# Side-chain changes in an antibody Fv against a bacterial virulence factor domain-containing protein

Target sequence: MAEYKILYWKDIPAQIKVFEGRRPISYPLPTIFQEEIDRIAMEQGILDSNKYLEYWHWTERAERNGTAAEVINALVKEFEEKFPNL

Starting Fv: VH: QVQLVQSGAEVKKPGASVKVSCKASGYTFTRYVMNWVRQATGQGLEWMGGMLPLIDVTGYAQKFQGRVTMTTNTAISTAYMELSSLRSEDTAVYYCVRTIFGGRRASLGDEDYPWGQGTLVTVSS VL: QSVLTQPPSASGTPGQRVTISCSGSSSNIGSYYVSWYQQLPGTAPKLLIYSNNKRPSGVPDRFSGSKSGTSASLAIGGLQSEDEADYYCAADDSRNLLDWVFGGGTRLTVL

Here is the predicted structure of the unmutated complex.
Amino acid sequence: MAEYKILYWKDIPAQIKVFEGRRPISYPLPTIFQEEIDRIAMEQGILDSNKYLEYWHWTERAERNGTAAEVINALVKEFEEKFPNL
Amino acid sequence: QVQLVQSGAEVKKPGASVKVSCKASGYTFTRYVMNWVRQATGQGLEWMGGMLPLIDVTGYAQKFQGRVTMTTNTAISTAYMELSSLRSEDTAVYYCVRTIFGGRRASLGDEDYPWGQGTLVTVSS
Amino acid sequence: QSVLTQPPSASGTPGQRVTISCSGSSSNIGSYYVSWYQQLPGTAPKLLIYSNNKRPSGVPDRFSGSKSGTSASLAIGGLQSEDEADYYCAADDSRNLLDWVFGGGTRLTVL
């Protein structure tokens, strides 16, 4: 059983943090997600550091069966399926 | 004025760990990326990783994954870099350096990017 | 081993214009701002250029930066003996959040 939370910019995921024991594991998503964040930020004129930073947020912790590595792999696959056109 | 003041030089044996601190002042500590960059004698600059406290994000260079831990104490505006399982090739000057994180990332209009003064870490047997 | 590619050395005589190239990819220079750092012997690096082409206070206007596609360039006009230093380009990289990549550095000799 591993706990995890997801870092978003608006509604686009960027990083997974998994808690197995006391030390968290941070895993960046594939680069296409950061590229999409950058595209939207440019398109909407959200380039100023103060405004840009306001859209970053973590979800609440959730739980999932498996090791940290298994949970990370499953989540990445699910995000890739949710954003197939990236 | 922005200042980054690092802890003093360290001498370590192979296999040990070192923890370098970087005390920041003159700016809102949590809103900027604090980076760690090292330089061995006669060599180039090597990014080790960085942390952005406001959003609790840490990124490590692949070379240092598993050996480096970067943390902060926001109450005292201090960043830390701990490197474990030291080897002789880890002998270097270690710098902290502040950068800006924005939509086109780094260098978005803050003219003052101070580096810390550097911390020499010597790993010798 | 550096992600960004710079020539390892450059040289010029006083008064000349010198350029230092920095080659990257679409994941770094192609997408993000470039900065340049000057490192005098025995000192910490100092910011020379930020946001591709902007100078911090105190940097002479004979230093200029530019970016085209996935490459950047630092130009030093009116070369002076005190410009003898190591020069590094840097940029963020989209491959990881917070990923910051450097060039291998260029040692400028003033002849």

The target is a bacterial virulence factor domain-containing protein, or possibly one domain of it. Numbering runs sequentially along each chain, not by an antibody scheme. Binder residues are marked VH or VL, and unmarked residues belong to the target.

The site spans helices and strands. In the starting design, VH CDR-H1 and CDR-H3 meet the helical residues Met42, Ser49, Asn50 and Tyr52, while CDR-H2 reaches from Leu53 to the strand residues Leu7, Lys17, Trp56 and Trp58. VL contacts Pro28, Asp38 and Trp56.

All structures and effects on binding are computed, and none has been tested by experiment. Each design is made from, and compared with, the best one so far, called the parent.

## VH leucine 52 to alanine

VH Leu52 in CDR-H2 only grazes Leu53. With alanine there, the design ranks lower, and the starting sequence remains the parent. VH Ala52 makes no lasting target contact. So small a loss explains little, although the leucine may also support its own loop.

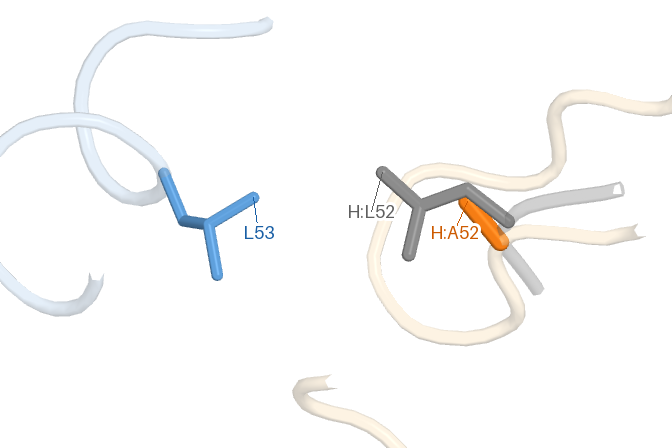
VH leucine 52 to alanine beside Leu53, with the old side chain gray, the new one orange and the target blue. Each close-up shows one of several predicted models, with close polar atoms joined by dashes; the discussion ignores those that don't recur across predictions.

## VH isoleucine 100 to lysine and phenylalanine 101 to leucine

In CDR-H3, VH Ile100 brushes Ser49, while VH Phe101 hydrogen-bonds to Ser49 through the backbone and rests against Tyr52 and Trp56. The modelled interaction gets stronger, and both changes are kept. VH Lys100 now lies against Ser49. VH Leu101 retains the backbone bond and Tyr52 but trades Trp56 for Leu53. The pair may fit this helix more closely, though neither change can be credited alone.

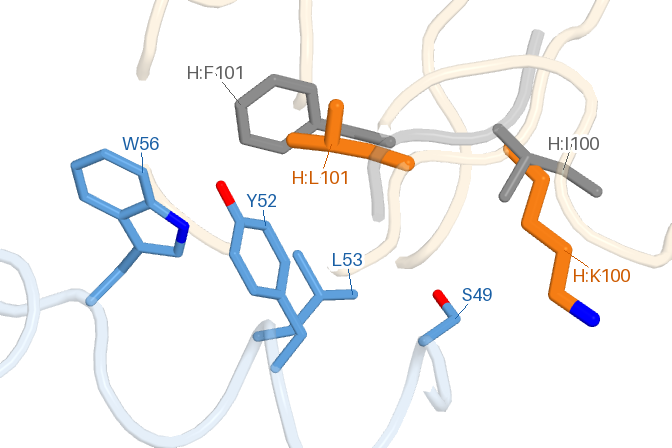
VH isoleucine 100 to lysine and phenylalanine 101 to leucine, with Ser49, Tyr52, Leu53 and Trp56.

## VH glutamate 111 to glutamine and VL leucine 97 to proline

VH Glu111 in CDR-H3 has no stable target contact, and VL Leu97 in CDR-L3 sits against Trp56. This design ranks far lower and is dropped. Proline still meets Trp56 and glutamine gains nothing, so the contacts do not explain the fall. Proline may distort the loop, or the lost charge may matter within the Fv.

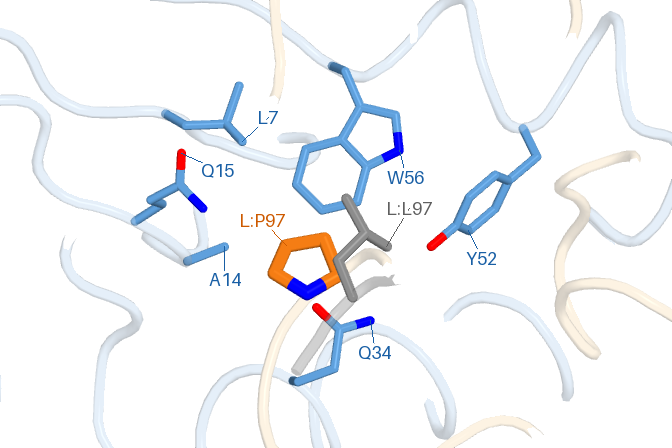
VL leucine 97 to proline, with Leu7, Gln15 and Trp56 among the residues shown.

## VH glycine 102 to tryptophan, VH arginine 104 to methionine and VL serine 94 to arginine

VH Gly102 lightly touches Leu47, Ser49 and Tyr52, VH Arg104 lies against Met42, and VL Ser94 in CDR-L3 hydrogen-bonds to Glu35. The combination ranks higher and becomes the parent.

VL Arg94 extends along Thr31, Gln34 and Glu35 and forms salt bridges with Glu35 and Asp38. VH Met104 contacts Asp38, while VH Trp102 only skims Tyr52. VH Leu101 loses its backbone bond to Ser49, and VH Arg105 leaves Gln34. Charge pairing with the acidic helix plausibly outweighs these losses, but this design does not separate the three changes.

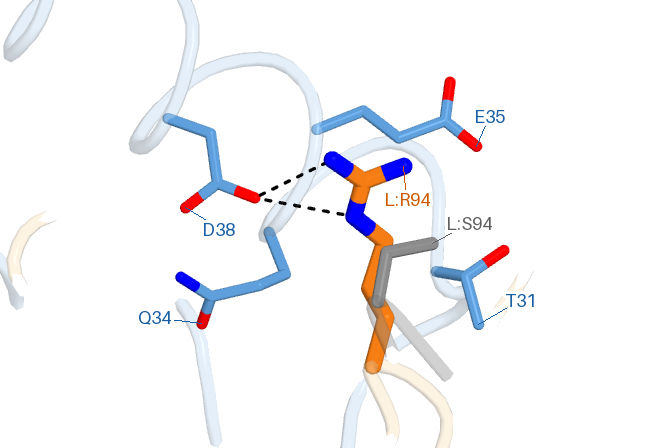
VL serine 94 to arginine, with Thr31, Gln34, Glu35 and Asp38.

## VL tyrosine 32 to histidine

VL Tyr32 in CDR-L1 hydrogen-bonds to Asp38. Histidine makes the modelled interaction much weaker, so tyrosine stays. VL His32 has no steady contact, and VL Arg94 loses its bridge to Asp38, although VH Asp56 gains a backbone bond to Lys17. The shorter side chain probably cannot reach the carboxylate.

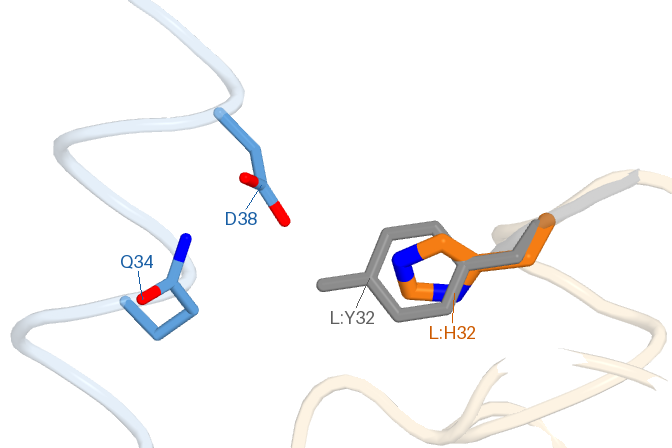
VL tyrosine 32 to histidine, with Gln34 and Asp38.

## VH glycine 103 to tryptophan and VL asparagine 96 to methionine

VH Gly103 in CDR-H3 just reaches Tyr52, and VL Asn96 in CDR-L3 rests on Pro28. The design ranks lower and is not kept. VH Trp103 settles against Leu47 and Tyr52, but VL Met96 loses Pro28 and VH Leu101 loses Leu53. The added aromatic contact apparently fails to repay those losses.

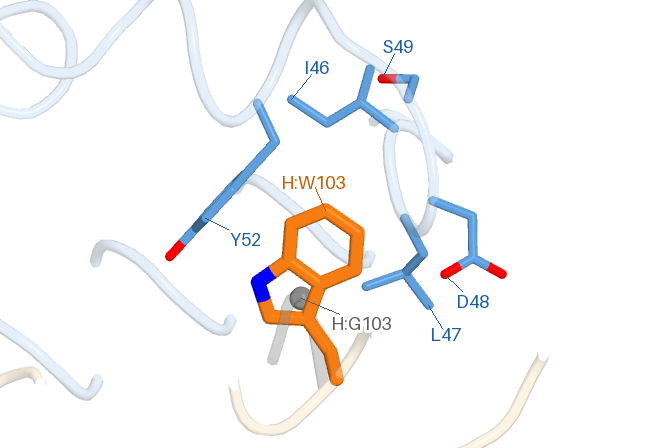
VH glycine 103 to tryptophan near Leu47 and Tyr52, with the parent laid onto the new pose.

## VH isoleucine 55 to phenylalanine

VH Ile55 in CDR-H2 lies against Trp56 and makes a backbone hydrogen bond to Trp58. Phenylalanine ranks far lower, leaving the parent in place. It keeps both contacts and adds Leu53, which VH Leu101 loses. VH Thr58 gains a backbone bond to Gln15, and VL Arg95 meets Thr31. The larger ring may shift the Fv and displace CDR-H3 from Leu53.

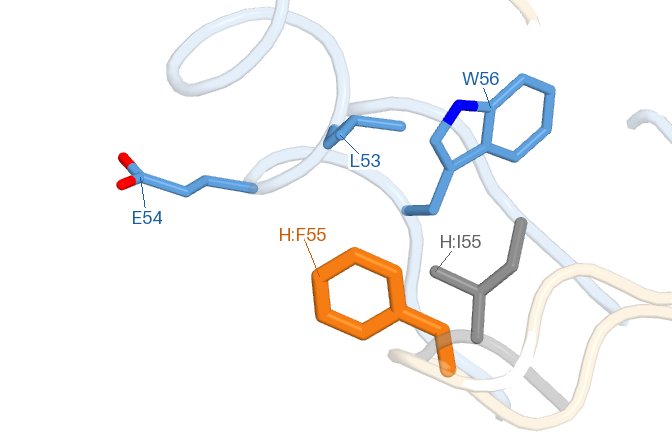
VH isoleucine 55 to phenylalanine, with Leu53, Glu54 and Trp56.

## VH leucine 54 to serine, VH glycine 103 to tyrosine and VL leucine 97 to methionine

VH Leu54 in CDR-H2 covers Leu53, VH Gly103 grazes Tyr52, and VL Leu97 contacts Trp56. The modelled interaction gets much weaker, and all three changes are discarded. VH Tyr103 spreads over Leu47, Asp48, Ser49 and Tyr52 and hydrogen-bonds to the Ser49 backbone. VH Arg31 also gains a bond to Ser49, and VL Met97 keeps Trp56. VH Ser54, however, loses Leu53. That missing hydrophobic contact is a possible cause, as is bulk in place of glycine.

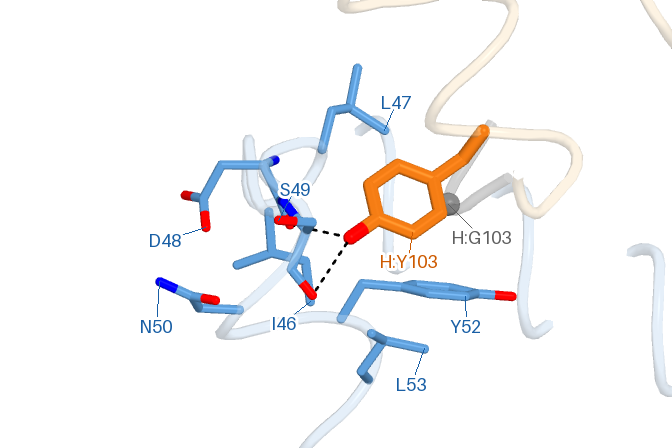
VH glycine 103 to tyrosine, with Leu47, Asp48, Ser49 and Tyr52 among the residues shown.

## VL tyrosine 32 to threonine

The parent's VL Tyr32 hydrogen-bonds to Asp38. With threonine the design ranks far lower and is set aside. VL Thr32 holds no target contact. VL Arg94 loses its Glu35 bridge while settling against Asp38, VL Arg95 gains Thr31, and VH Leu101 loses Leu53. Threonine's hydroxyl likely sits too close to the backbone to replace tyrosine's.

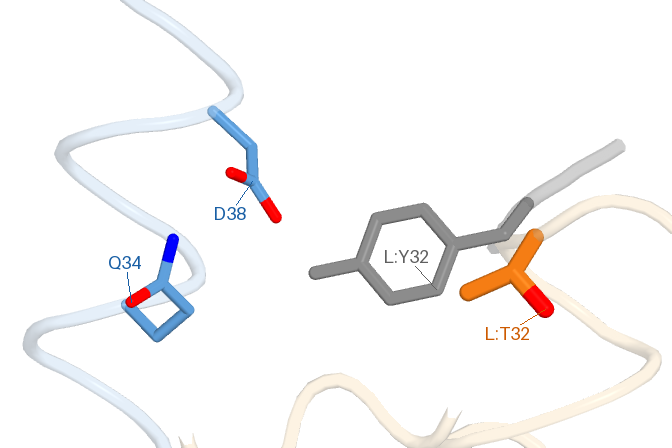
VL tyrosine 32 to threonine, with Gln34 and Asp38.

## VH valine 57 to aspartate, VL asparagine 96 to leucine and VL leucine 97 to methionine

VH Val57 in CDR-H2 contacts Trp58 in this parent, while VL Asn96 meets Pro28 and VL Leu97 meets Trp56. Together the changes greatly weaken the modelled interaction, and none is kept. All three contacts survive, VH Asp57 adds a hydrogen bond to Gln15, and VL Met97 adds Leu7. These contacts leave the result unexplained, though partly burying a carboxylate beside Trp58 could be costly.

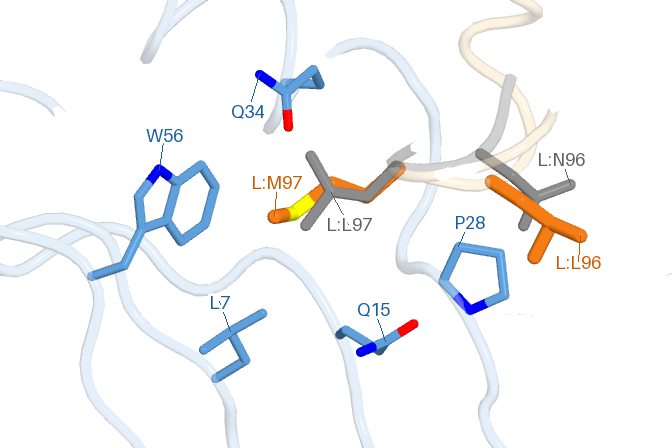
VL asparagine 96 to leucine and leucine 97 to methionine, near Leu7, Pro28 and Trp56.

## VH tryptophan 102 to glycine

VH Trp102 makes only glancing contact with Tyr52. Returning it to glycine strengthens the modelled interaction and gives a new parent. VH Gly102 lightly touches Leu47, Ser49 and Tyr52. VH Leu101 recovers its backbone bond to Ser49, and VH Gly103 forms a backbone-to-backbone hydrogen bond with Leu47. Glycine probably lets the loop approach closely enough for these bonds, suggesting that the earlier three-change gain came despite the tryptophan.

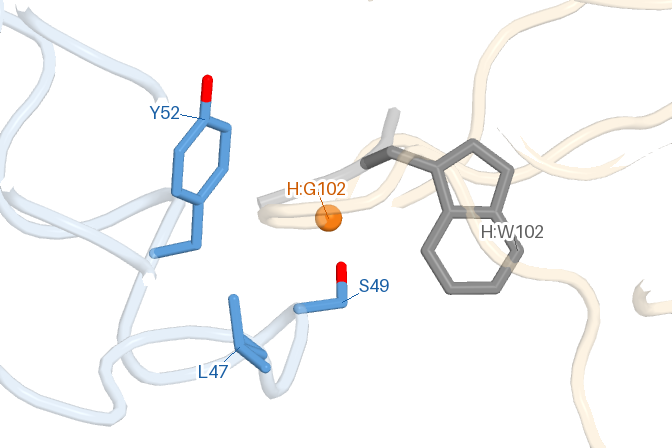
VH tryptophan 102 to glycine, with Leu47, Ser49 and Tyr52.

## VL tyrosine 32 to phenylalanine and asparagine 96 to tryptophan

VL Tyr32 both lies against Asp38 and hydrogen-bonds to it, and VL Asn96 rests on Pro28. The pair ranks far lower, and the parent stands. Both new rings keep those neighbours, but the hydrogen bond disappears. VH Arg105 gains a salt bridge to Asp38, while VH Leu101 loses Leu53 and VL Arg94 loses Gln34. The missing hydroxyl is a likely contributor, though tryptophan's bulk may share the cost.

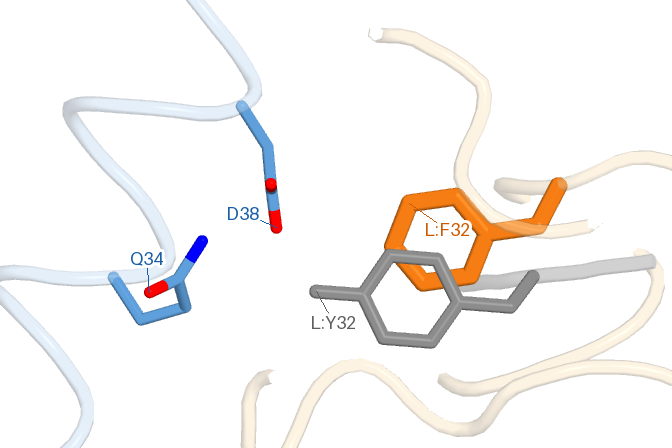
VL tyrosine 32 to phenylalanine, with Gln34 and Asp38.

## VH glycine 102 to methionine, VL tyrosine 32 to lysine and VL arginine 95 to isoleucine

VH Gly102 skims Leu47, Ser49 and Tyr52, VL Tyr32 holds Asp38, and VL Arg95 brushes Pro28 and Thr31. A much weaker modelled interaction results, and the changes are dropped. VL Lys32 forms a salt bridge with Asp38, VL Ile95 remains peripheral, and VH Met102 only grazes Tyr52. VH Leu101 gains Trp56, but VH Lys100 leaves Ser49 and CDR-H3 loses its backbone bonds to Ser49 and Leu47. Like tryptophan, methionine may hold that loop away from the target.

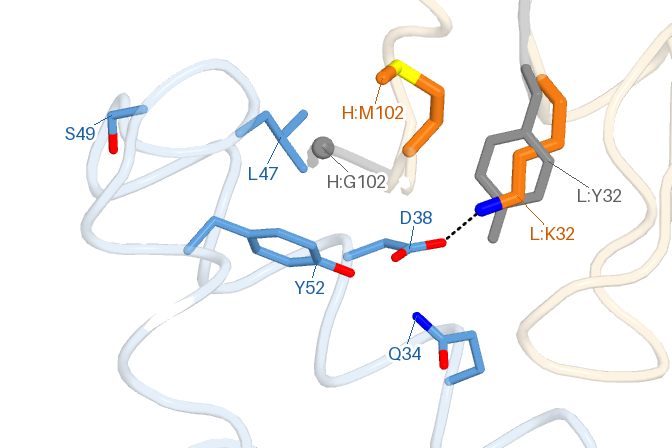
VL tyrosine 32 to lysine and VH glycine 102 to methionine, with Gln34, Asp38, Leu47, Ser49 and Tyr52.

## VH arginine 31 to serine and VL arginine 94 to tyrosine

VH Arg31 in CDR-H1 hydrogen-bonds to Asn50. VL Arg94 lies along Thr31, Gln34 and Glu35 and bridges to Glu35 and Asp38. Without these arginines the design ranks far lower, so both stay. VH Ser31 merely brushes Leu53, and VL Tyr94 keeps Thr31 and Glu35 but cannot form salt bridges. Lost polar bonds at either position could account for the fall.

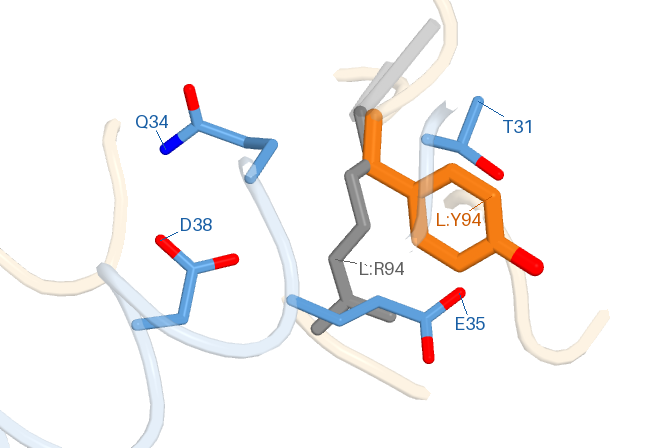
VL arginine 94 to tyrosine, with Thr31, Gln34, Glu35 and Asp38.

## VL arginine 94 to serine

Here VL Arg94, which pairs with Glu35 and Asp38, alone returns to its starting identity. The modelled interaction gets much weaker, and arginine is retained. VL Ser94 touches and hydrogen-bonds to Glu35 only, and a new bridge from VH Arg105 to Asp38 does not compensate. This isolates the value of VL Arg94, which probably lies in its charge and reach.

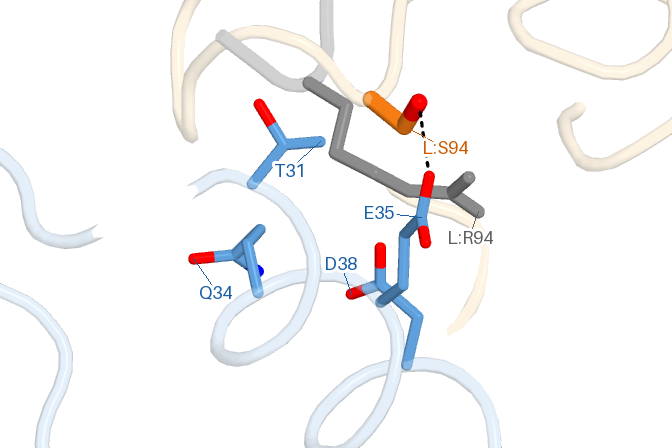
VL arginine 94 to serine, with Thr31, Gln34, Glu35 and Asp38.

## VH aspartate 56 to glutamate and VL leucine 97 to phenylalanine

VH Asp56 in CDR-H2 forms a salt bridge with Lys17 and a backbone bond to Trp58, while VL Leu97 contacts Trp56. The design ranks lower and does not replace the parent. VH Glu56 only grazes Lys17 and Trp58. VL Phe97 contacts Leu7 as well as Trp56, but VL Asn96 loses Pro28. Glutamate's extra length may spoil the geometry despite its equal charge, and the ring may displace its neighbour.

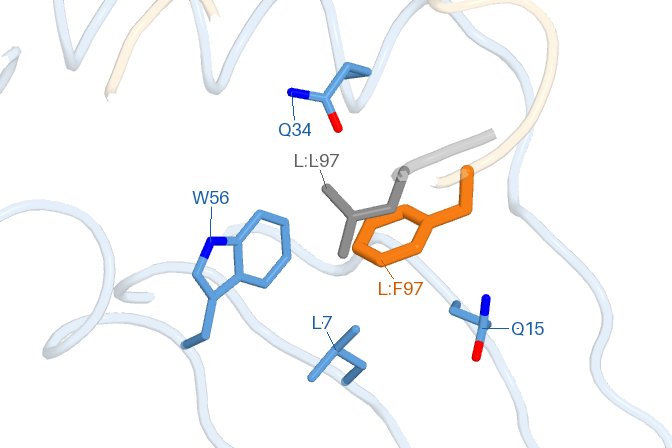
VL leucine 97 to phenylalanine, with Leu7, Gln15, Gln34 and Trp56.

## VL leucine 97 to isoleucine

VL Leu97 sits against Trp56. With isoleucine the ranking is essentially unchanged, and the parent keeps leucine. VL Ile97 maintains the contact, and VL Asn96 gains a hydrogen bond to Gln15. The two isomers appear to offer the indole ring a similar nonpolar surface.

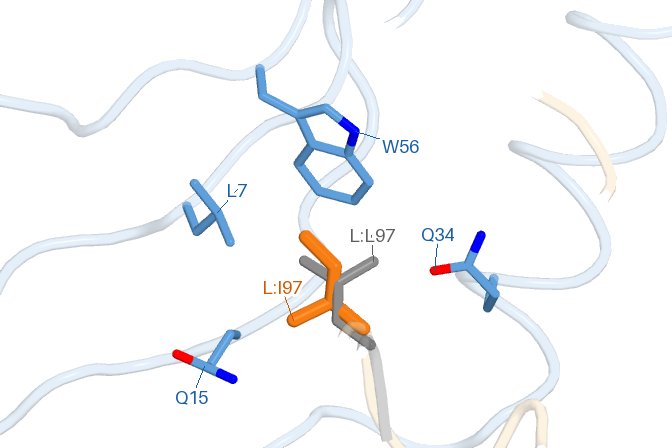
VL leucine 97 to isoleucine, with Leu7, Gln15, Gln34 and Trp56.

## VH leucine 101 to aspartate and VL asparagine 96 to histidine

VH Leu101 lies against Tyr52 and Leu53 with a backbone bond to Ser49, and VL Asn96 rests on Pro28. This design ranks far lower and is discarded. VL His96 keeps Pro28, but VH Asp101 makes only a hydrogen bond to Ser49. VH Leu54, VH Lys100 and VH Gly103 lose their holds on Leu53, Ser49 and Leu47, respectively, while VH gains contacts with Leu7, Gln15 and Arg23. A charge on the hydrophobic patch likely shifts the Fv away from this helix.

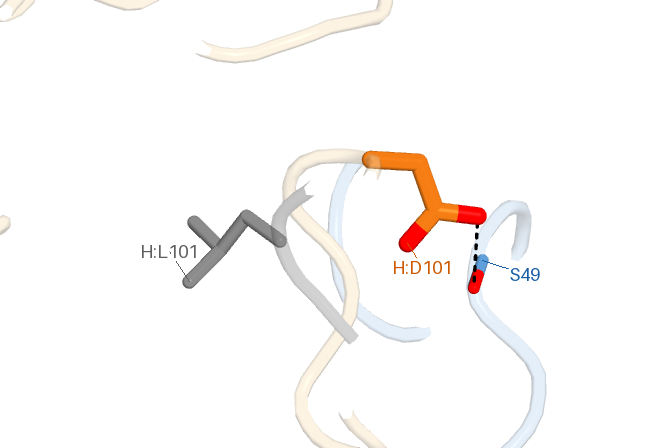
VH leucine 101 to aspartate beside Ser49, with the parent laid onto the new pose.

## The resulting design and what the target favors

The best design is the one produced by VH tryptophan 102 to glycine. It differs from the start by VH Lys100, VH Leu101, VH Met104 and VL Arg94. It ranks far higher than the start, and its interface is predicted with confidence.

Final Fv: VH: QVQLVQSGAEVKKPGASVKVSCKASGYTFTRYVMNWVRQATGQGLEWMGGMLPLIDVTGYAQKFQGRVTMTTNTAISTAYMELSSLRSEDTAVYYCVRTKLGGMRASLGDEDYPWGQGTLVTVSS VL: QSVLTQPPSASGTPGQRVTISCSGSSSNIGSYYVSWYQQLPGTAPKLLIYSNNKRPSGVPDRFSGSKSGTSASLAIGGLQSEDEADYYCAADDRRNLLDWVFGGGTRLTVL

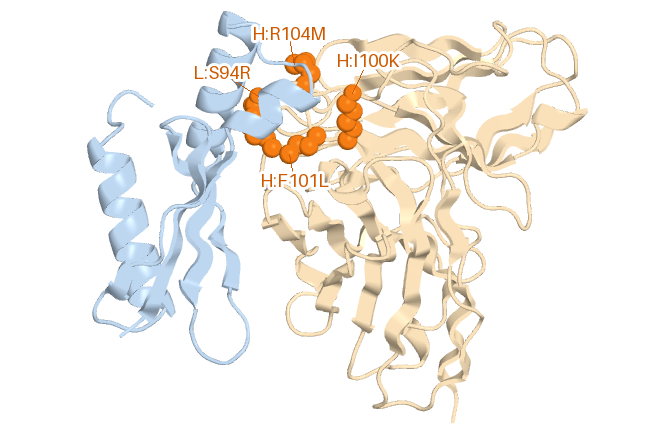
The final complex, with the target pale blue, the Fv pale orange and side chains that differ from the start as orange spheres.

At the acidic helix, the predictions favor a long cation and a far-reaching hydrogen-bond donor: VL Arg94 for Glu35 and Asp38, and VL Tyr32 for Asp38. Single changes support both, and every design lacking that tyrosine ranks far lower.

Across Tyr52, Leu53 and Trp56, they favor medium-sized aliphatic side chains: VH Leu54, VH Ile55, VH Leu101, and leucine or isoleucine at VL position 97. Beside Leu47 and Ser49 they favor a close backbone approach, with VH Gly102 and, less certainly, VH Gly103. VH Arg31, VH Asp56, VH Lys100, VH Met104 and VL Asn96 complete the interface at Asn50, Lys17, Ser49, Met42 and Pro28, respectively, although none is tested alone.

The predictions disfavor designs that put bulk at the two glycines, an aromatic ring at VH position 55, or polar and acidic groups on the hydrophobic patch. Added contacts often accompany a lower rank, so a larger side chain should also be judged by what it displaces.